# Minibinder mutations against a bacterial thioredoxin-dependent peroxiredoxin

Target, thioredoxin-dependent peroxiredoxin: MLKPGTPAPDFTATLDDGSTFRLADCRGQKNVVLYFYPKDFTPGCTAEACSFRDNYSAIAAHDAIIIGVSGDSADRHASFREKHALPFPLIPDPDGKLRELYDAKGWIPWMPPRVTYVIDKEGVIRAALRHDFRVTAHVPEVLEALEKFAPRTGSSAPTAFG

Starting binder: SPDREVDELEREFRELLYKHRHNPEAMRLLEKYYDRLDANVLNLRRQVELMRESIDDVRRRFE

The two are predicted to dock like this:
Amino acid sequence: MLKPGTPAPDFTATLDDGSTFRLADCRGQKNVVLYFYPKDFTPGCTAEACSFRDNYSAIAAHDAIIIGVSGDSADRHASFREKHALPFPLIPDPDGKLRELYDAKGWIPWMPPRVTYVIDKEGVIRAALRHDFRVTAHVPEVLEALEKFAPRTGSSAPTAFG
Amino acid sequence: SPDREVDELEREFRELLYKHRHNPEAMRLLEKYYDRLDANVLNLRRQVELMRESIDDVRRRFE
């Protein structure tokens, strides 16, 4: 895995809806949660995606977007998003090039690593985590990482509570 | 805790994958166990049981 404190490799990708995502466009604009998962519609990947969906607002409050990556086609990603009402885009990576760029391509074809990167607005990796089986651990650890460097946006009153 | 046990057993499972990477019979058994583990990701007690079973079974058969 790529290490925290290193630059996130730049990339341009087509999202499942056909639009273009450029990581460089997030510079100064958004923190990015980039997560790699094995395969759409499997129980583990569904649980992980639903965990991100159920915590989407909490992650977005840190001025962050979520992007999922697997080897599935754009059409299969679109069906997966629709079935589970995922509020975030998915990247088709059928040749594993984005996985390889992020050092998230394992050597076992049937067990691609389950890896999440938290990338700040300067394009620097702030966290890199792997949980192949405890799939719902990714979201709490993403939130923990965001708390360290990405203050919540919104109300000026949160400090009054604590 | 079940969470901590799953994390520890996950490391052991990956070590077995690497150790037996050149043994096709062991790799087929590990793939079968991986599929069972994936089917049970929301049941931590069951995951701990399955992970222990898989590790013990692979060690018994191939070590």

Every structure and effect described here is predicted, and none comes from measurement.

## Asp3Pro/Glu10Asp

Our model estimates that Asp3Pro/Glu10Asp, in helix 1, leaves binding about unchanged. Pro3 still rests against target Arg134 but loses the backbone hydrogen bond. The shorter Asp10 keeps a hydrogen bond to the backbone of target Asp132 and gives up that to Phe133. New packing between binder Val6 and target Phe133 may compensate. The starting design remains the current lead.

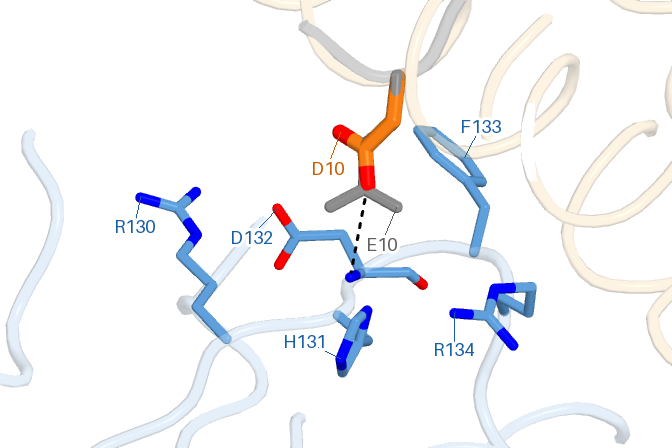
Glu10Asp near target His131, Asp132 and Phe133, with the old side chain gray, the new one orange and target residues blue. Each close-up shows one of several predicted models, with close polar atoms joined by dashes; the description keeps to bonds found in a majority of the models.

## Asp38Tyr

For the Asp38Tyr mutant, we'd expect binding to be far weaker than the current lead's. Asp38, in helix 2, hydrogen-bonds to the backbone of target Gly44 and forms a salt bridge with target Arg114. Tyrosine offers only a hydrogen bond to Arg114, and binder Val41 loses its target contacts. A bulky, neutral ring probably fits this polar site poorly.

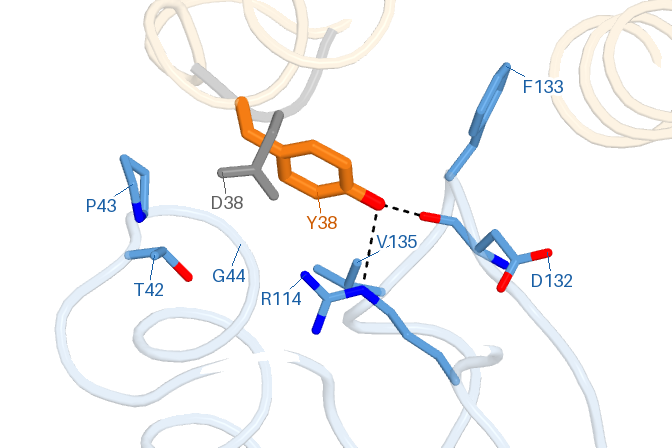
Asp38Tyr with target Pro43, Gly44 and Arg114.

## Phe13Ala/Leu17Lys

Phe13Ala/Leu17Lys is worth a look, because it is predicted to leave binding about where it is. In helix 1, Ala13 gives up the phenylalanine's contacts with target Met111 and Phe133. Lys17 loses target Trp110 but still lies against Trp107, Ile108 and Met111, presumably using its hydrocarbon stem. Binder Leu30 now reaches target Trp110, which may offset the losses. Neither mutation is kept.

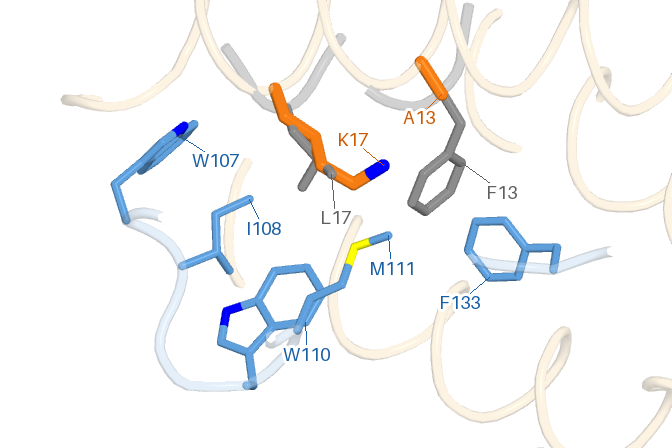
Phe13Ala/Leu17Lys with target Trp107, Ile108, Trp110, Met111 and Phe133.

## Tyr18Arg

With Tyr18Arg installed, the binder is expected to roughly match the current lead. Both side chains at this helix 1 position only graze target Trp107, so there seems little to gain or lose. Tyr18 stays.

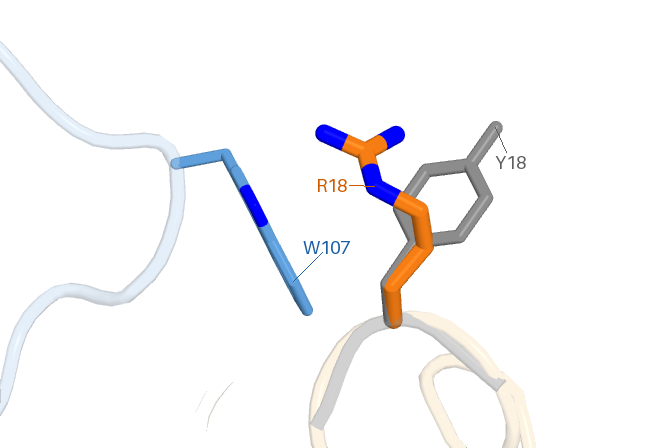
Tyr18Arg beside target Trp107.

## Glu10Tyr

Modelling Glu10Tyr suggests much poorer binding. Glu10 lies along target His131, Asp132 and Phe133 and hydrogen-bonds to the backbone of Asp132 and Phe133. The mutant cannot be placed reliably, so its contacts are unknown. Since aspartate is tolerated here, a carboxylate that accepts backbone hydrogen bonds probably matters, even beside the negative charge of target Asp132.

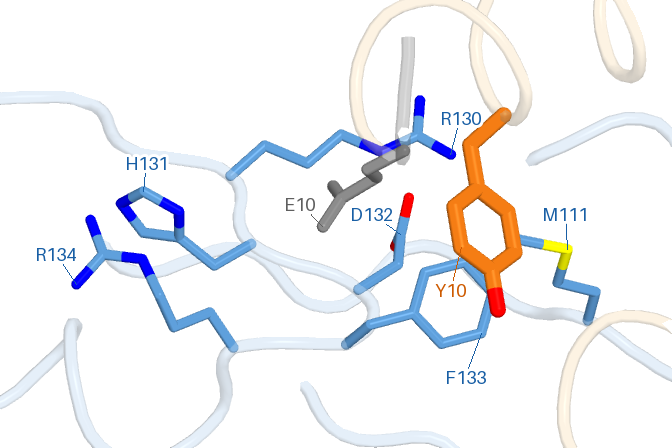
Glu10Tyr laid onto the current lead's pose, near target His131, Asp132 and Phe133.

## Ala39Met/Met51Leu

Our model estimates that Ala39Met/Met51Leu boosts binding, and this mutant becomes the current lead. Position 39, in helix 2, only brushes target Pro43 before and after. In helix 3, Leu51 meets target Phe133 as methionine does, and binder Leu44 gains contact with target Arg134. The less flexible leucine may steady the packing, but neither mutation can be credited alone.

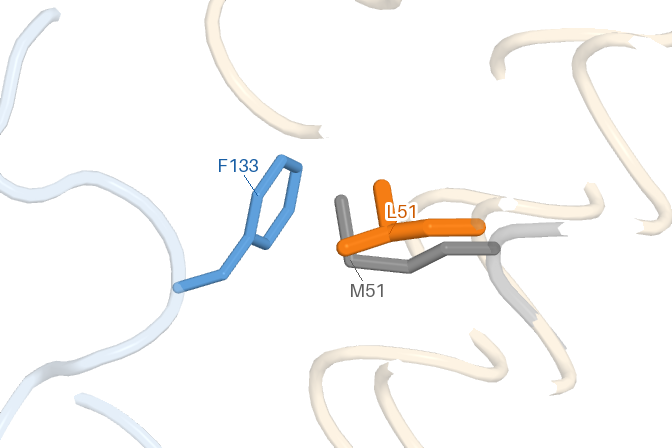
Met51Leu beside target Phe133.

## Asp38Glu

For the Asp38Glu mutant, we'd expect far weaker binding than the current lead's. Glu38 keeps the hydrogen bond to target Gly44 and even makes a salt bridge to target Arg114, which the current lead lacks. Packing shifts elsewhere, however: binder Leu17 leaves target Met111, and binder Val41 leaves target Gly44 and Val135. Taken with tyrosine, this suggests that a side chain longer than aspartate disturbs how the binder sits.

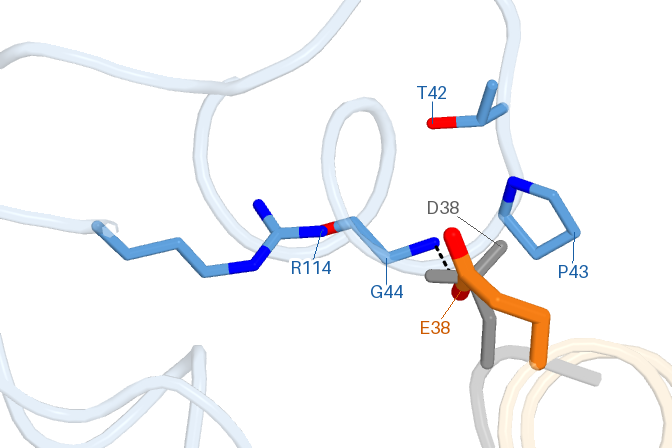
Asp38Glu with target Thr42, Pro43, Gly44 and Arg114.

## Leu37Met

Leu37Met merits a look, because it hardly moves predicted binding. Either hydrophobic side chain reaches from helix 2 to target Phe133, so they appear interchangeable. The current lead is unchanged.

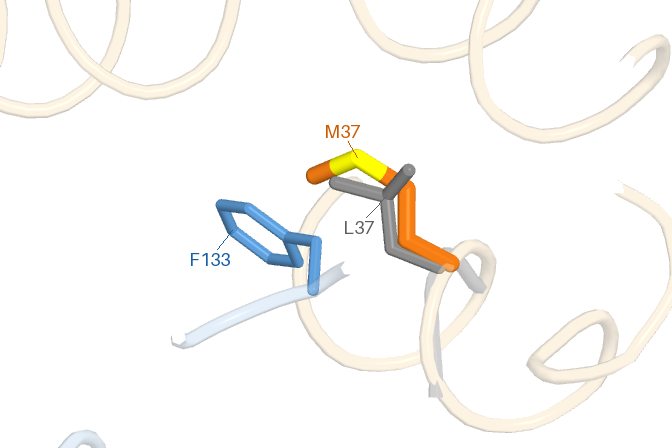
Leu37Met beside target Phe133.

## Val41Ala

With Val41Ala installed, the design is predicted to be a superior binder, and it becomes the current lead. Valine in this loop presses against target Gly44 and Val135, whereas alanine only skims that surface. Binder Asp7 also gains a hydrogen bond to target His131. A smaller residue may let the binder settle more comfortably, despite making less contact itself.

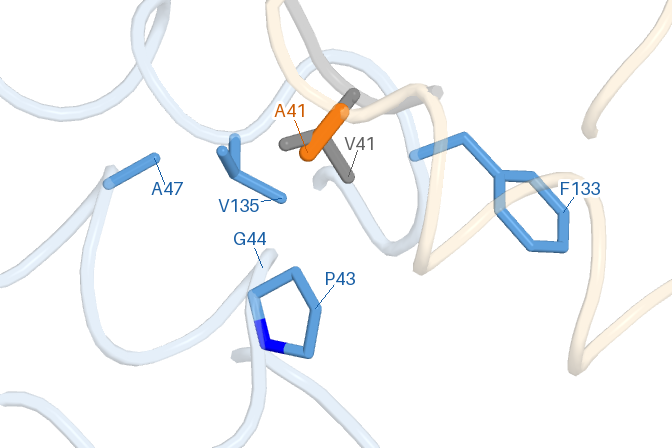
Val41Ala with target Pro43, Gly44, Ala47, Phe133 and Val135.

## Leu17Ala/Met27Gln

Modelling Leu17Ala/Met27Gln suggests essentially unchanged binding. Ala17 surrenders most of leucine's contact with the target's tryptophan-bearing loop. In helix 2, Gln27 trades packing against target Trp107 for a hydrogen bond to Trp110. Binder Phe13, Arg14 and Leu30 gain contacts with that loop, perhaps covering the loss. The pair is not carried forward.

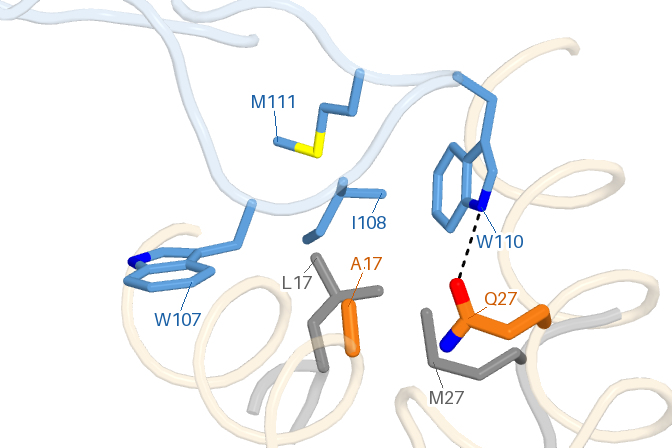
Leu17Ala/Met27Gln with target Trp107, Ile108, Trp110 and Met111.

## Arg14Asp

Our model estimates that Arg14Asp diminishes binding. Arg14, in helix 1, lies against target Arg130 despite their like charges and forms a salt bridge with target Asp132. Aspartate puts a negative charge near Asp132 instead, and binder Glu10 loses its hydrogen bond to target Phe133. Repulsion among the clustered carboxylates is a likely cause.

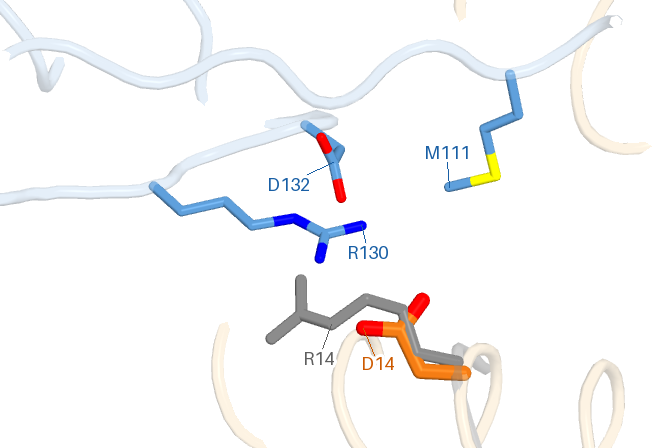
Arg14Asp with target Met111, Arg130 and Asp132.

## Glu31Val

For the Glu31Val mutant, we'd expect weaker binding than the current lead's. Both residues contact target Trp110 from helix 2, while binder Met27 shifts from target Trp107 to Trp110. The contacts do not clearly explain the loss. Valine branches at its beta carbon, which may suit the helix poorly.

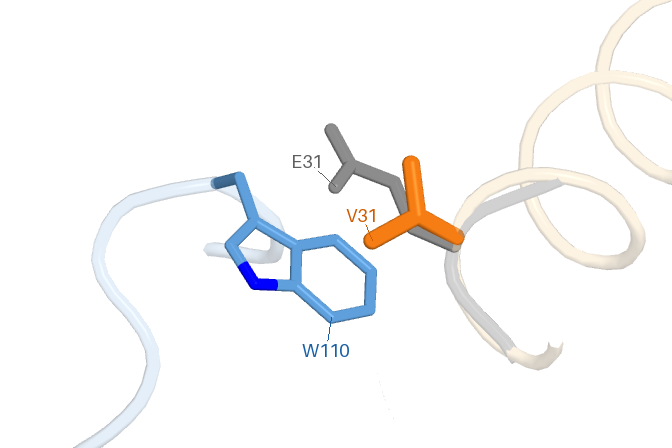
Glu31Val beside target Trp110.

## Glu10Trp/Arg14Trp

Glu10Trp/Arg14Trp is worth a look, because it is predicted to impair binding severely. The backbone hydrogen bonds from Glu10 and the salt bridge from Arg14 disappear. Trp10 instead meets target Pro43, Trp14 meets target Met111 and Phe133, and binder Asp3 and Val6 lose their packing against target Arg134. The large rings seem to displace helix 1, though their separate effects are unknown.

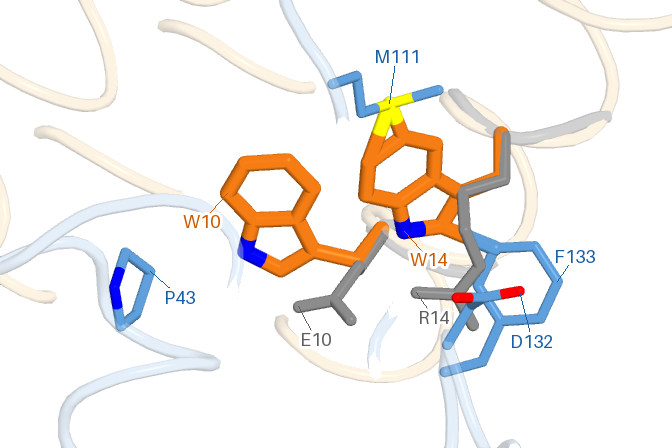
Glu10Trp/Arg14Trp, with the old binder laid onto the new pose, near target Pro43, Met111, Asp132 and Phe133.

## Leu30Phe/Glu31Gln

With Leu30Phe/Glu31Gln installed, we predict a roughly equivalent binder. In helix 2, Phe30 sits against target Trp110, which leucine scarcely reaches, and Gln31 preserves contact with the same ring. Binder Leu17 loses target Met111, possibly cancelling any gain. The current lead stands.

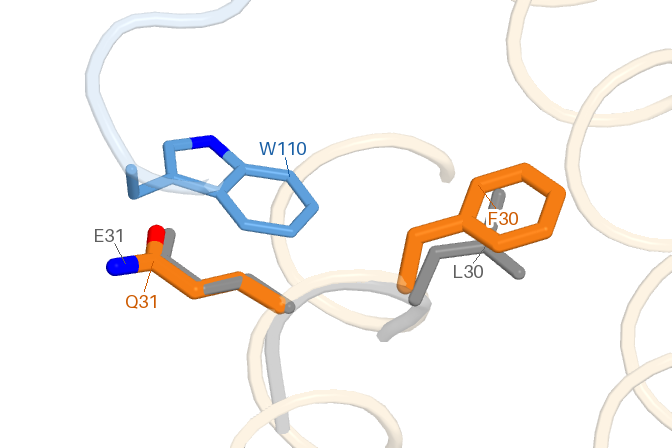
Leu30Phe/Glu31Gln beside target Trp110.

## Asp3Glu/Leu37Ala

Modelling Asp3Glu/Leu37Ala suggests better binding, and both mutations enter the current lead. Glu3 stays against target Arg134 but lacks aspartate's salt bridge, and Ala37 still touches target Phe133. Binder Asp38 regains its salt bridge with target Arg114, while binder Asp7 loses its hydrogen bond to target His131. Less bulk at position 37 may help its neighbour engage, but neither mutation is tested alone.

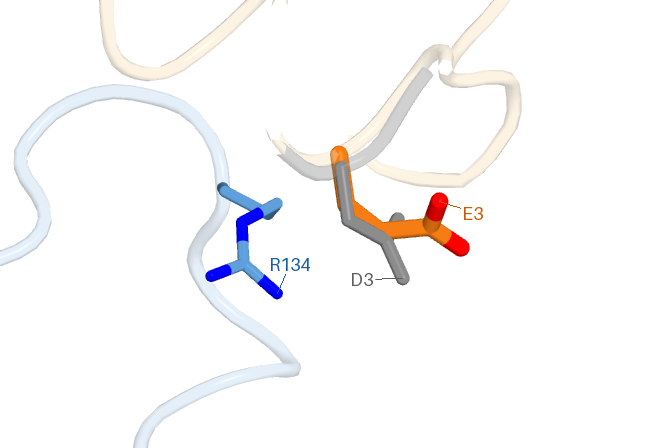
Asp3Glu beside target Arg134.

## Glu31Ala

Our model estimates that Glu31Ala makes little difference to binding, and Glu31 is retained. Alanine maintains the contact with target Trp110. With both alanine and glutamine tolerated, valine's predicted penalty more plausibly reflects shape than lost charge.

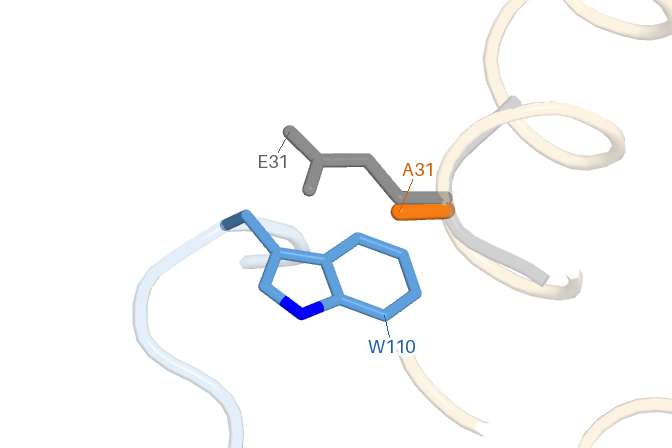
Glu31Ala beside target Trp110.

## The final design and what the target wants

The best design carries Asp3Glu/Leu37Ala/Ala39Met/Val41Ala/Met51Leu. It is predicted to bind far better than the start, with a confidently modelled interface.

Final binder: SPEREVDELEREFRELLYKHRHNPEAMRLLEKYYDRADMNALNLRRQVELLRESIDDVRRRFE

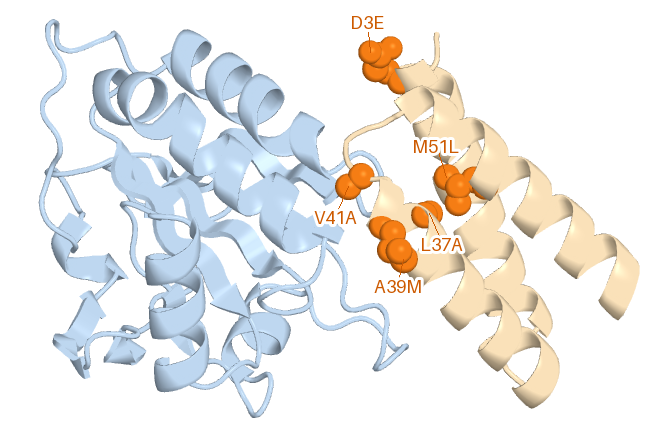
The final complex, with the target pale blue, the binder pale orange and side chains that differ from the start as orange spheres.

The predictions favor well-fitted polar anchors on the binder: a carboxylate at position 10 for the backbone of target Asp132 and Phe133, and the short aspartate at 38 for target Gly44 and Arg114. They prefer arginine to aspartate at 14. Binder Asp7 pairs with target Arg134, although it is never varied.

Around these anchors, binder Phe13, Tyr34, Ala37 and Leu51 cover target Phe133, while binder Leu17, Met27, Glu31 and Tyr34 meet the target loop from Trp107 to Met111. This largely hydrophobic packing tolerates several substitutions, apparently because neighbours fill in. The predictions favor a small residue at 41 and accommodate one at 37. They disfavor aromatic rings at 10, longer side chains at 38, a negative charge at 14 and valine at 31.